Client: The target is the ribonuclease P protein component from Cyanobacteriota: MALPSLHRLKSRQDFQAVFREGIRRHGSYLTLRALRPSPSTTEPTESSASSSANSMDTAKSQVNQSNNCEYLPTRIGISVSTKVSKRAVIRNRIKRRIAAALQQLLPKISPGWRLVVVVKPTAAQQECVTQQFLQELEQLLVQAEVLNGHS

The starting design is a 65-residue minibinder: SEEDAEEYLEEMYDVFEDLFEDLSEEVKQALKEFESTAKKLIKAGKSEKEIIKAFDKFFKIVEKQ

Predicted structure:
Amino acid sequence: MALPSLHRLKSRQDFQAVFREGIRRHGSYLTLRALRPSPSTTEPTESSASSSANSMDTAKSQVNQSNNCEYLPTRIGISVSTKVSKRAVIRNRIKRRIAAALQQLLPKISPGWRLVVVVKPTAAQQECVTQQFLQELEQLLVQAEVLNGHS
Amino acid sequence: SEEDAEEYLEEMYDVFEDLFEDLSEEVKQALKEFESTAKKLIKAGKSEKEIIKAFDKFFKIVEKQ
């Protein structure tokens, strides 16, 4: 079961932001990079470039959460390189199993996150199934503070 | 560590190739320069921070599209 298109990370800018500023956590089969929602990820239907006001206040403020923002849906990229398997059938199977695991976790994840899941060759070598990916993904998401697991 | 830097480079390269297929010649050239710079930094024992700086240079070109 593939992730809905709405939840797929496709932007080069999102890729850059996740790799530049995201939290990186390592598992046995996967590496997770997670970037916390920011006010700049608000829906494009709002005036995303409202420069008509042209007010440049440089007031330094740590109170910067826009709690009433409408974030875009969480976007997730799943990467399975040829180093994991040279066979596209196998890479697609792994991607689908990870997507199925993420689909189960997605209701727990607040909107606006940007995530990249990178698959290690061990996932193919161990023939990981969806439940194994689900367990590891949940642990990684807690470690990256995407989920509020009080462990 | 050098192993962490190598993993960072491999992950970024693999993810970029997997997620994006339609690359301009300027982006392809910038990617090659990033790889070369990052490999030299790894050989010199530099940290992930130095690799991130090379990554930022690469992404200035990507932002121009």

Where do they meet?

Consultant: Binder helices 1 and 3 and the loop after helix 1 gather around target F15 and F19, on a helix beside strands carrying S79, V116 and V118. Basic target residues, including R12, R20, R24, R33, K83 and K95, border this patch. All structures and outcomes here are computed predictions, with no experiment to confirm them.

Client: What does the first step, M12H/F59M, do to the binder?

Consultant: It scores below the start, which remains the working design. M12 in helix 1 lies against target F15 and F19, and F59 in helix 3 against target R12, F15 and Q16. The variant has no reliable placement, but polar histidine may suit that aromatic patch poorly.

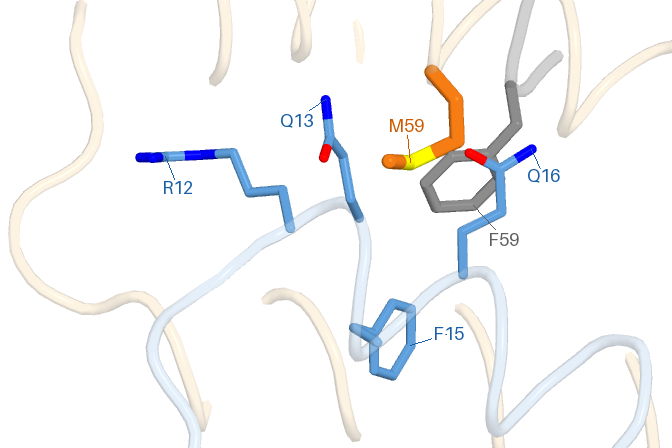
F59M near target R12, Q13, F15 and Q16, with the old side chain gray, the new one orange and target residues blue. Throughout, dashed lines are the polar contacts of just the one model drawn; the description keeps to bonds found in a majority of the models.

Client: And Y8A/F55A?

Consultant: The pair is predicted to be harmless, but brings no gain and is not kept. Y8 rests on target F19 and R33 and hydrogen-bonds to the F19 backbone, while F55 covers target F15, Q16 and F19. The alanines give up nearly all of that. New contacts elsewhere, including a salt bridge from binder E48 to target R33, may compensate.

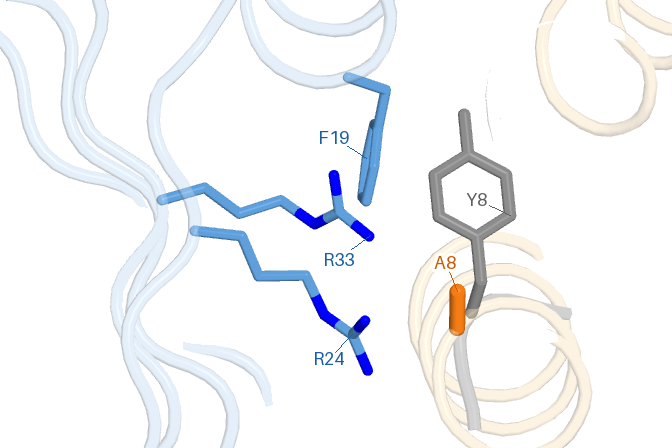
Y8A beside target F19, R24 and R33.

Client: What about F16E/E48D/F59V?

Consultant: It is predicted to bind more weakly. F16 and F59 both touch target F15, and E48 pairs with target R24. The new contacts are uncertain, but putting a charge beside an aromatic ring, shortening an acid and shrinking a hydrophobic side chain could each cost something.

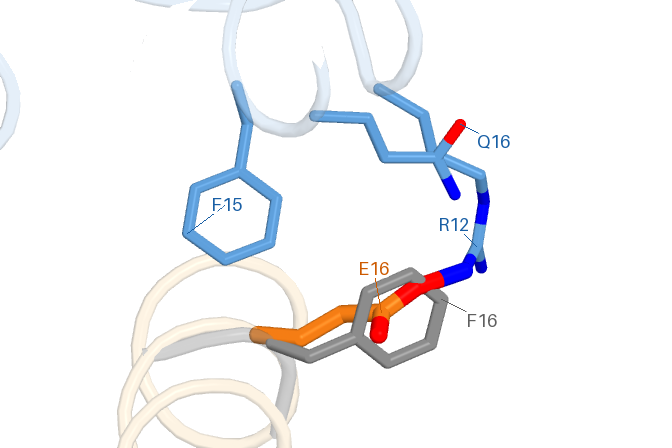
F16E with target R12, F15 and Q16.

Client: How does V15T/F20M/F55Y fare?

Consultant: It scores about level, so the working design stays. T15 keeps target F15, F19 and S79 but loses V116 and V118. In the binder's loop, M20 holds target K10, S11 and R12 but lets go of F15, which binder Y55 only grazes. The contacts do not explain why these losses are tolerated.

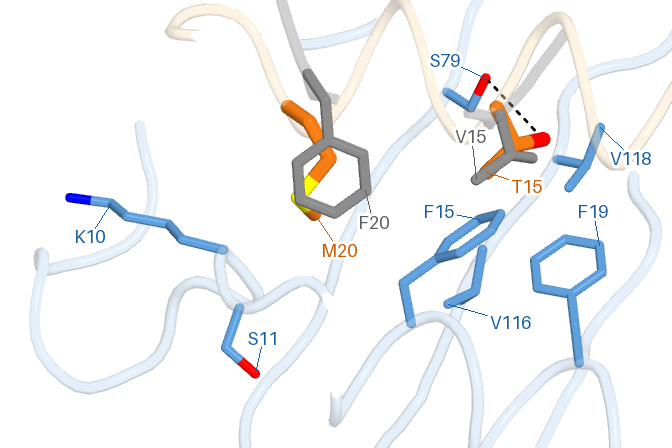
V15T/F20M among target K10, S11, F15, F19, S79, V116 and V118.

Client: And Y8F/D14A?

Consultant: The prediction is essentially unchanged, and neither edit is kept. Lacking the hydroxyl, F8 loses the hydrogen bond to the target backbone but still lies on F19 and R33. A14 touches target S81 as the aspartate does, and binder E17 gains hydrogen bonds to target T82, perhaps offsetting the loss.

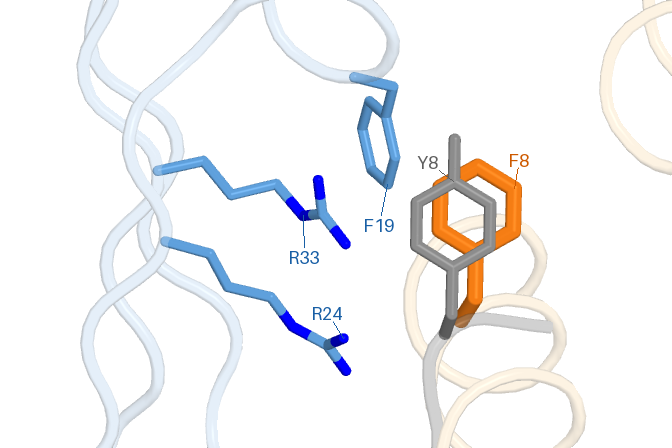
Y8F next to target F19, R24 and R33.

Client: What happens with E10D/F59Y?

Consultant: It comes out behind in the prediction, with no dependable bound arrangement. E10 forms a salt bridge with target K83, which a shorter acid might reach less easily. Tyrosine adds a hydroxyl where F59 fits against target R12, F15 and Q16. Either edit could be responsible.

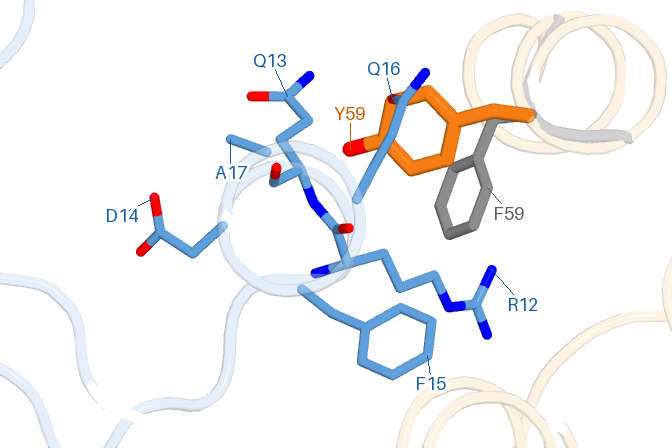
F59Y laid onto the earlier design's pose, near target R12, Q13, F15 and Q16.

Client: And Y8L/V15S?

Consultant: This is predicted to bind far more tightly and becomes the working design. S15 gives up valine's contacts with target V116 and V118, stays against F15 and F19, and hydrogen-bonds to S79. L8 only brushes target F19, R24 and R33, losing tyrosine's backbone bond. A small hydroxyl-bearing side chain may suit target S79, although the earlier threonine shows no such bond. Neither edit is tested alone, so they share the credit.

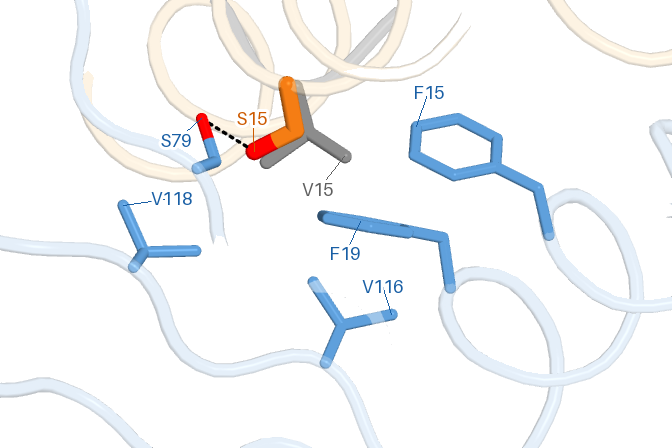
V15S with target F15, F19, S79, V116 and V118.

Client: What does E7A/D56E do?

Consultant: It scores far below the new working design. There, E7 hydrogen-bonds to target H26, while D56 hydrogen-bonds to target Q16 and forms a salt bridge with R20. A7 makes no lasting contact, and E56 merely leans on target R20. The lost polar links probably matter, and keeping the charge at binder position 56 does not preserve the geometry.

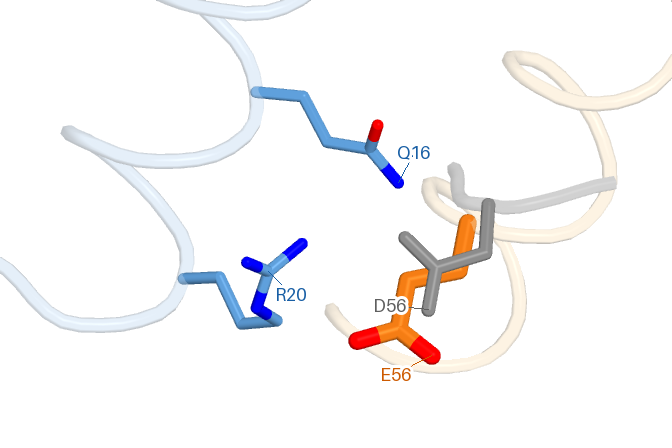
D56E beside target Q16 and R20.

Client: How about D18L/D56A?

Consultant: It is predicted to be very harmful, and the binder cannot be placed with confidence. D18 hydrogen-bonds to the backbone of target V80 and pairs with K95, while D56 holds target Q16 and R20. Leucine and alanine side chains can make none of these bonds, so both helices probably lose a polar anchor.

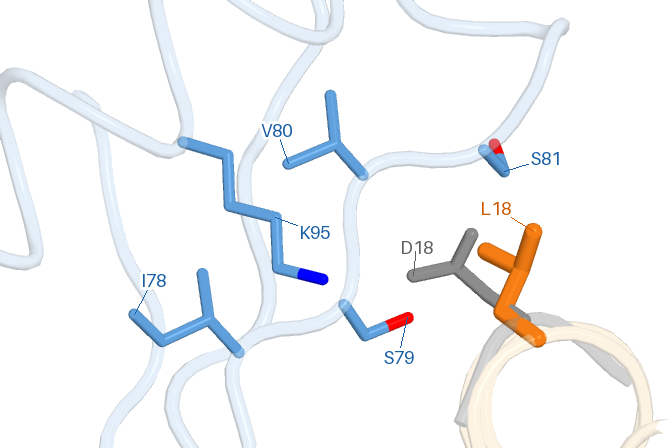
D18L near target I78, S79, V80, S81 and K95.

Client: And L19M/F59M?

Consultant: That comes out ahead in the prediction, and both edits carry forward. M19 keeps leucine's contacts with target F15 and G77 and trades I78 for S79. M59 stays on target R12 and Q16 but leaves F15, while binder F55 regains target Q16. Flexible methionines may follow this surface more closely. F59M also appears in the first step, which casts suspicion on M12H there, though the backgrounds differ.

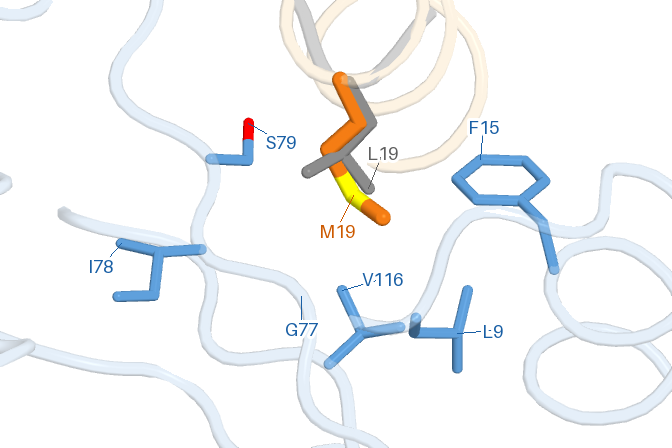
L19M among target L9, F15, G77, I78, S79 and V116.

Client: What comes of L23M/K57R/V62A?

Consultant: It scores above the working design and replaces it. Binder position 23 only skims target R12 with either side chain, position 57 has no stable partner, and A62 withdraws from valine's contact with target R12. Binder E63 gains a hydrogen bond to target Q13, which may help, but the edited residues' own contacts do not explain the gain.

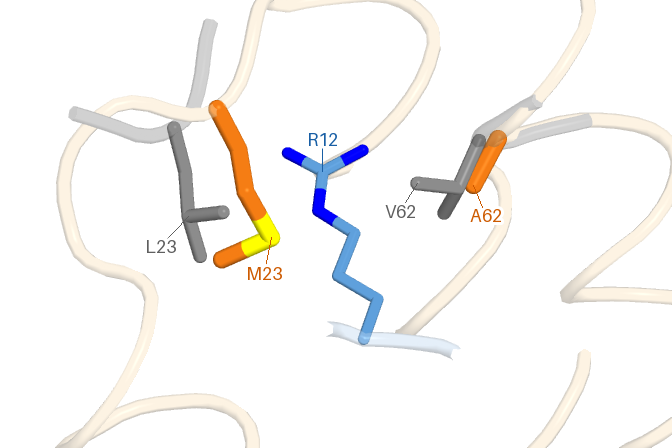
V62A/L23M around target R12.

Client: And E11D/D14E/F20V?

Consultant: It is predicted to bind much more weakly. Both acids keep their salt bridges, D11 to target R33 and E14 to target K83, although their packing shifts. V20, however, loses phenylalanine's whole hold on target K10, S11, R12 and F15, and binder D18 loses its bond to target V80. Valine may be too short where methionine earlier still reaches, but this step does not isolate it.

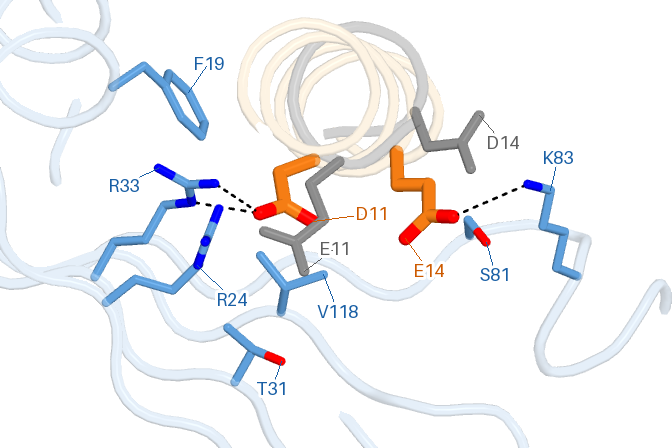
E11D/D14E with target F19, R24, T31, R33, S81, K83 and V118.

Client: What about M12H/K40R?

Consultant: It falls far behind in the prediction, leaving no trustworthy model of the complex. M12 sits against target F19, whereas K40 in helix 2 has no regular contact with the target. That makes replacing the nonpolar methionine the likelier cause.

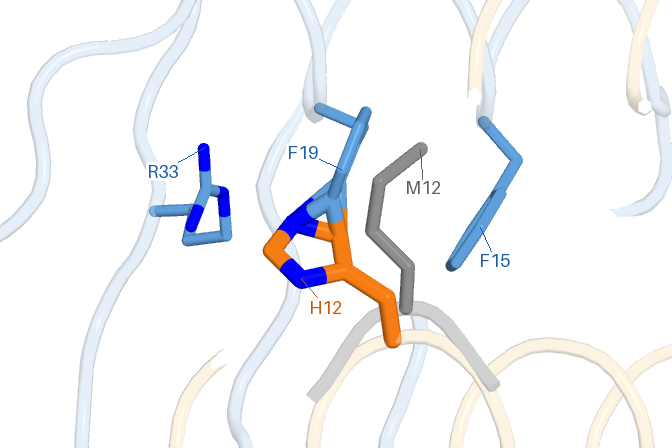
M12H near target F15, F19 and R33.

Client: And Q29R/S36N?

Consultant: It scores about the same and is not adopted. Both positions lie in helix 2 and engage the target neither before nor after. The salt bridge from binder D4 to target R24 disappears without evident cost.

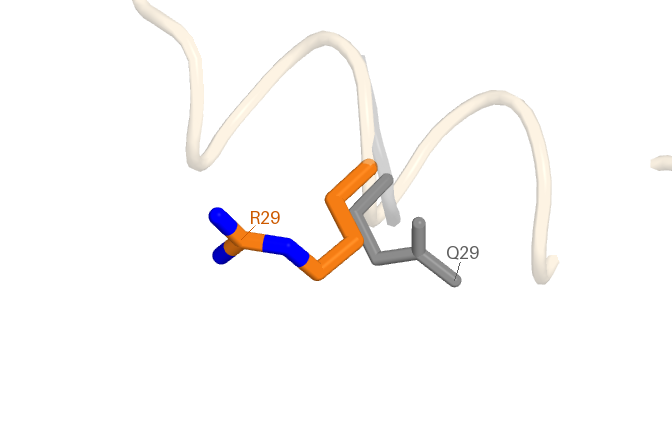
Q29R, with no target residue close enough to be drawn.

Client: How does M12H/E63Q do?

Consultant: It scores far below the working design. H12 still touches target F19, Q63 hydrogen-bonds to target Q16 instead of Q13, and binder F55 loses target Q16. Every step containing M12H comes out behind, suggesting that histidine is a poor substitute even when it makes contact, though it always comes with another edit.

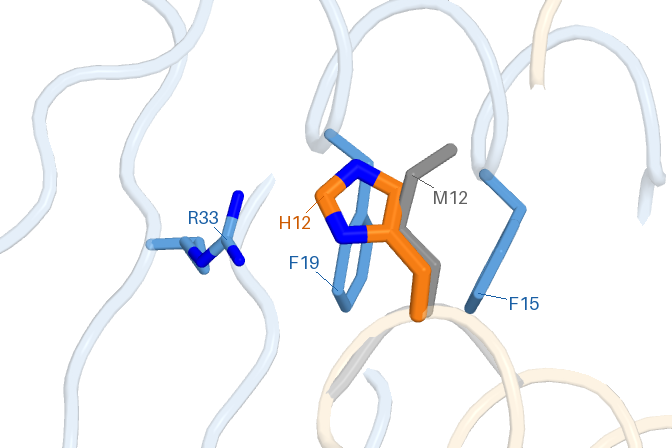
M12H alongside target F15, F19 and R33.

Client: And E10D/F55W?

Consultant: The pair is predicted to be strongly harmful. Yet D10 still pairs with target K83, and W55 meets target F15 and Q16 as phenylalanine does. Elsewhere, binder D4 loses target R24 and binder M19 loses target S79. A bulkier ring or shorter acid may shift the binder, but the contacts do not account for so large a drop.

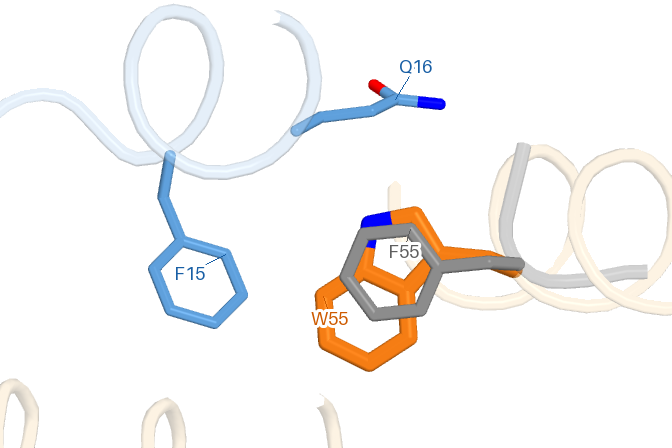
F55W beside target F15 and Q16.

Client: What about E10S/E48Q/F55Y?

Consultant: It is predicted to bind far more weakly, with no reliable placement. Serine removes the charge that pairs E10 with target K83, glutamine neutralizes an acid just brushing target R24, and tyrosine adds a hydroxyl near target F15 and Q16. Since F55Y is tolerated in an earlier combination, losing negative charge against this basic surface is a plausible cause.

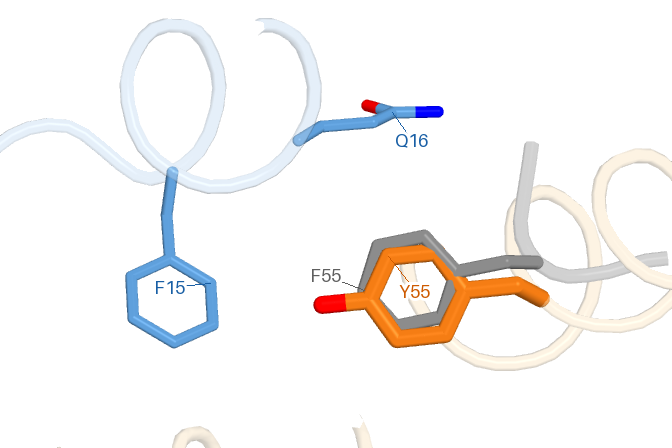
F55Y next to target F15 and Q16.

Client: Which design is best overall?

Consultant: The working design carrying Y8L/V15S/L19M/L23M/K57R/F59M/V62A, which has a confidently modelled interface and is predicted to bind far more tightly than the start: SEEDAEELLEEMYDSFEDMFEDMSEEVKQALKEFESTAKKLIKAGKSEKEIIKAFDRFMKIAEKQ

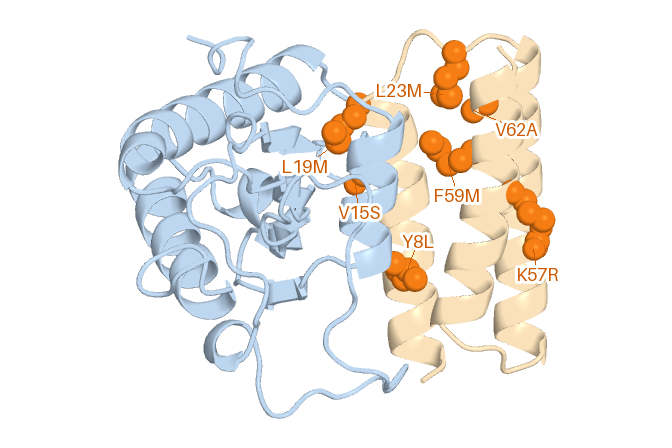
The whole final complex, with the target pale blue, the binder pale orange and side chains that differ from the start as orange spheres.

Client: So what does this target want from a binder?

Consultant: The predictions favor a nonpolar center: binder M12 on target F19, binder F16, M19, F20 and F55 around target F15, and binder M59 along target R12 and Q16. They also favor a small hydrogen-bonding serine at binder position 15, facing target S79, together with leucine at position 8.

Around that center they favor acids: binder E7 for target R24 and H26, E10 and D14 for target K83, E11 for target R33, D18 for target K95 and the V80 backbone, D56 for target Q16 and R20, and E63 for target Q13.

Because the edits come in groups, individual blame remains an inference. Still, the predictions argue against histidine at binder position 12, a charge at 16, a short side chain at 20, tryptophan at 55, and valine or tyrosine at 59. They also discourage stripping away the acids that bond to the target, or changing their length at 10 and 56.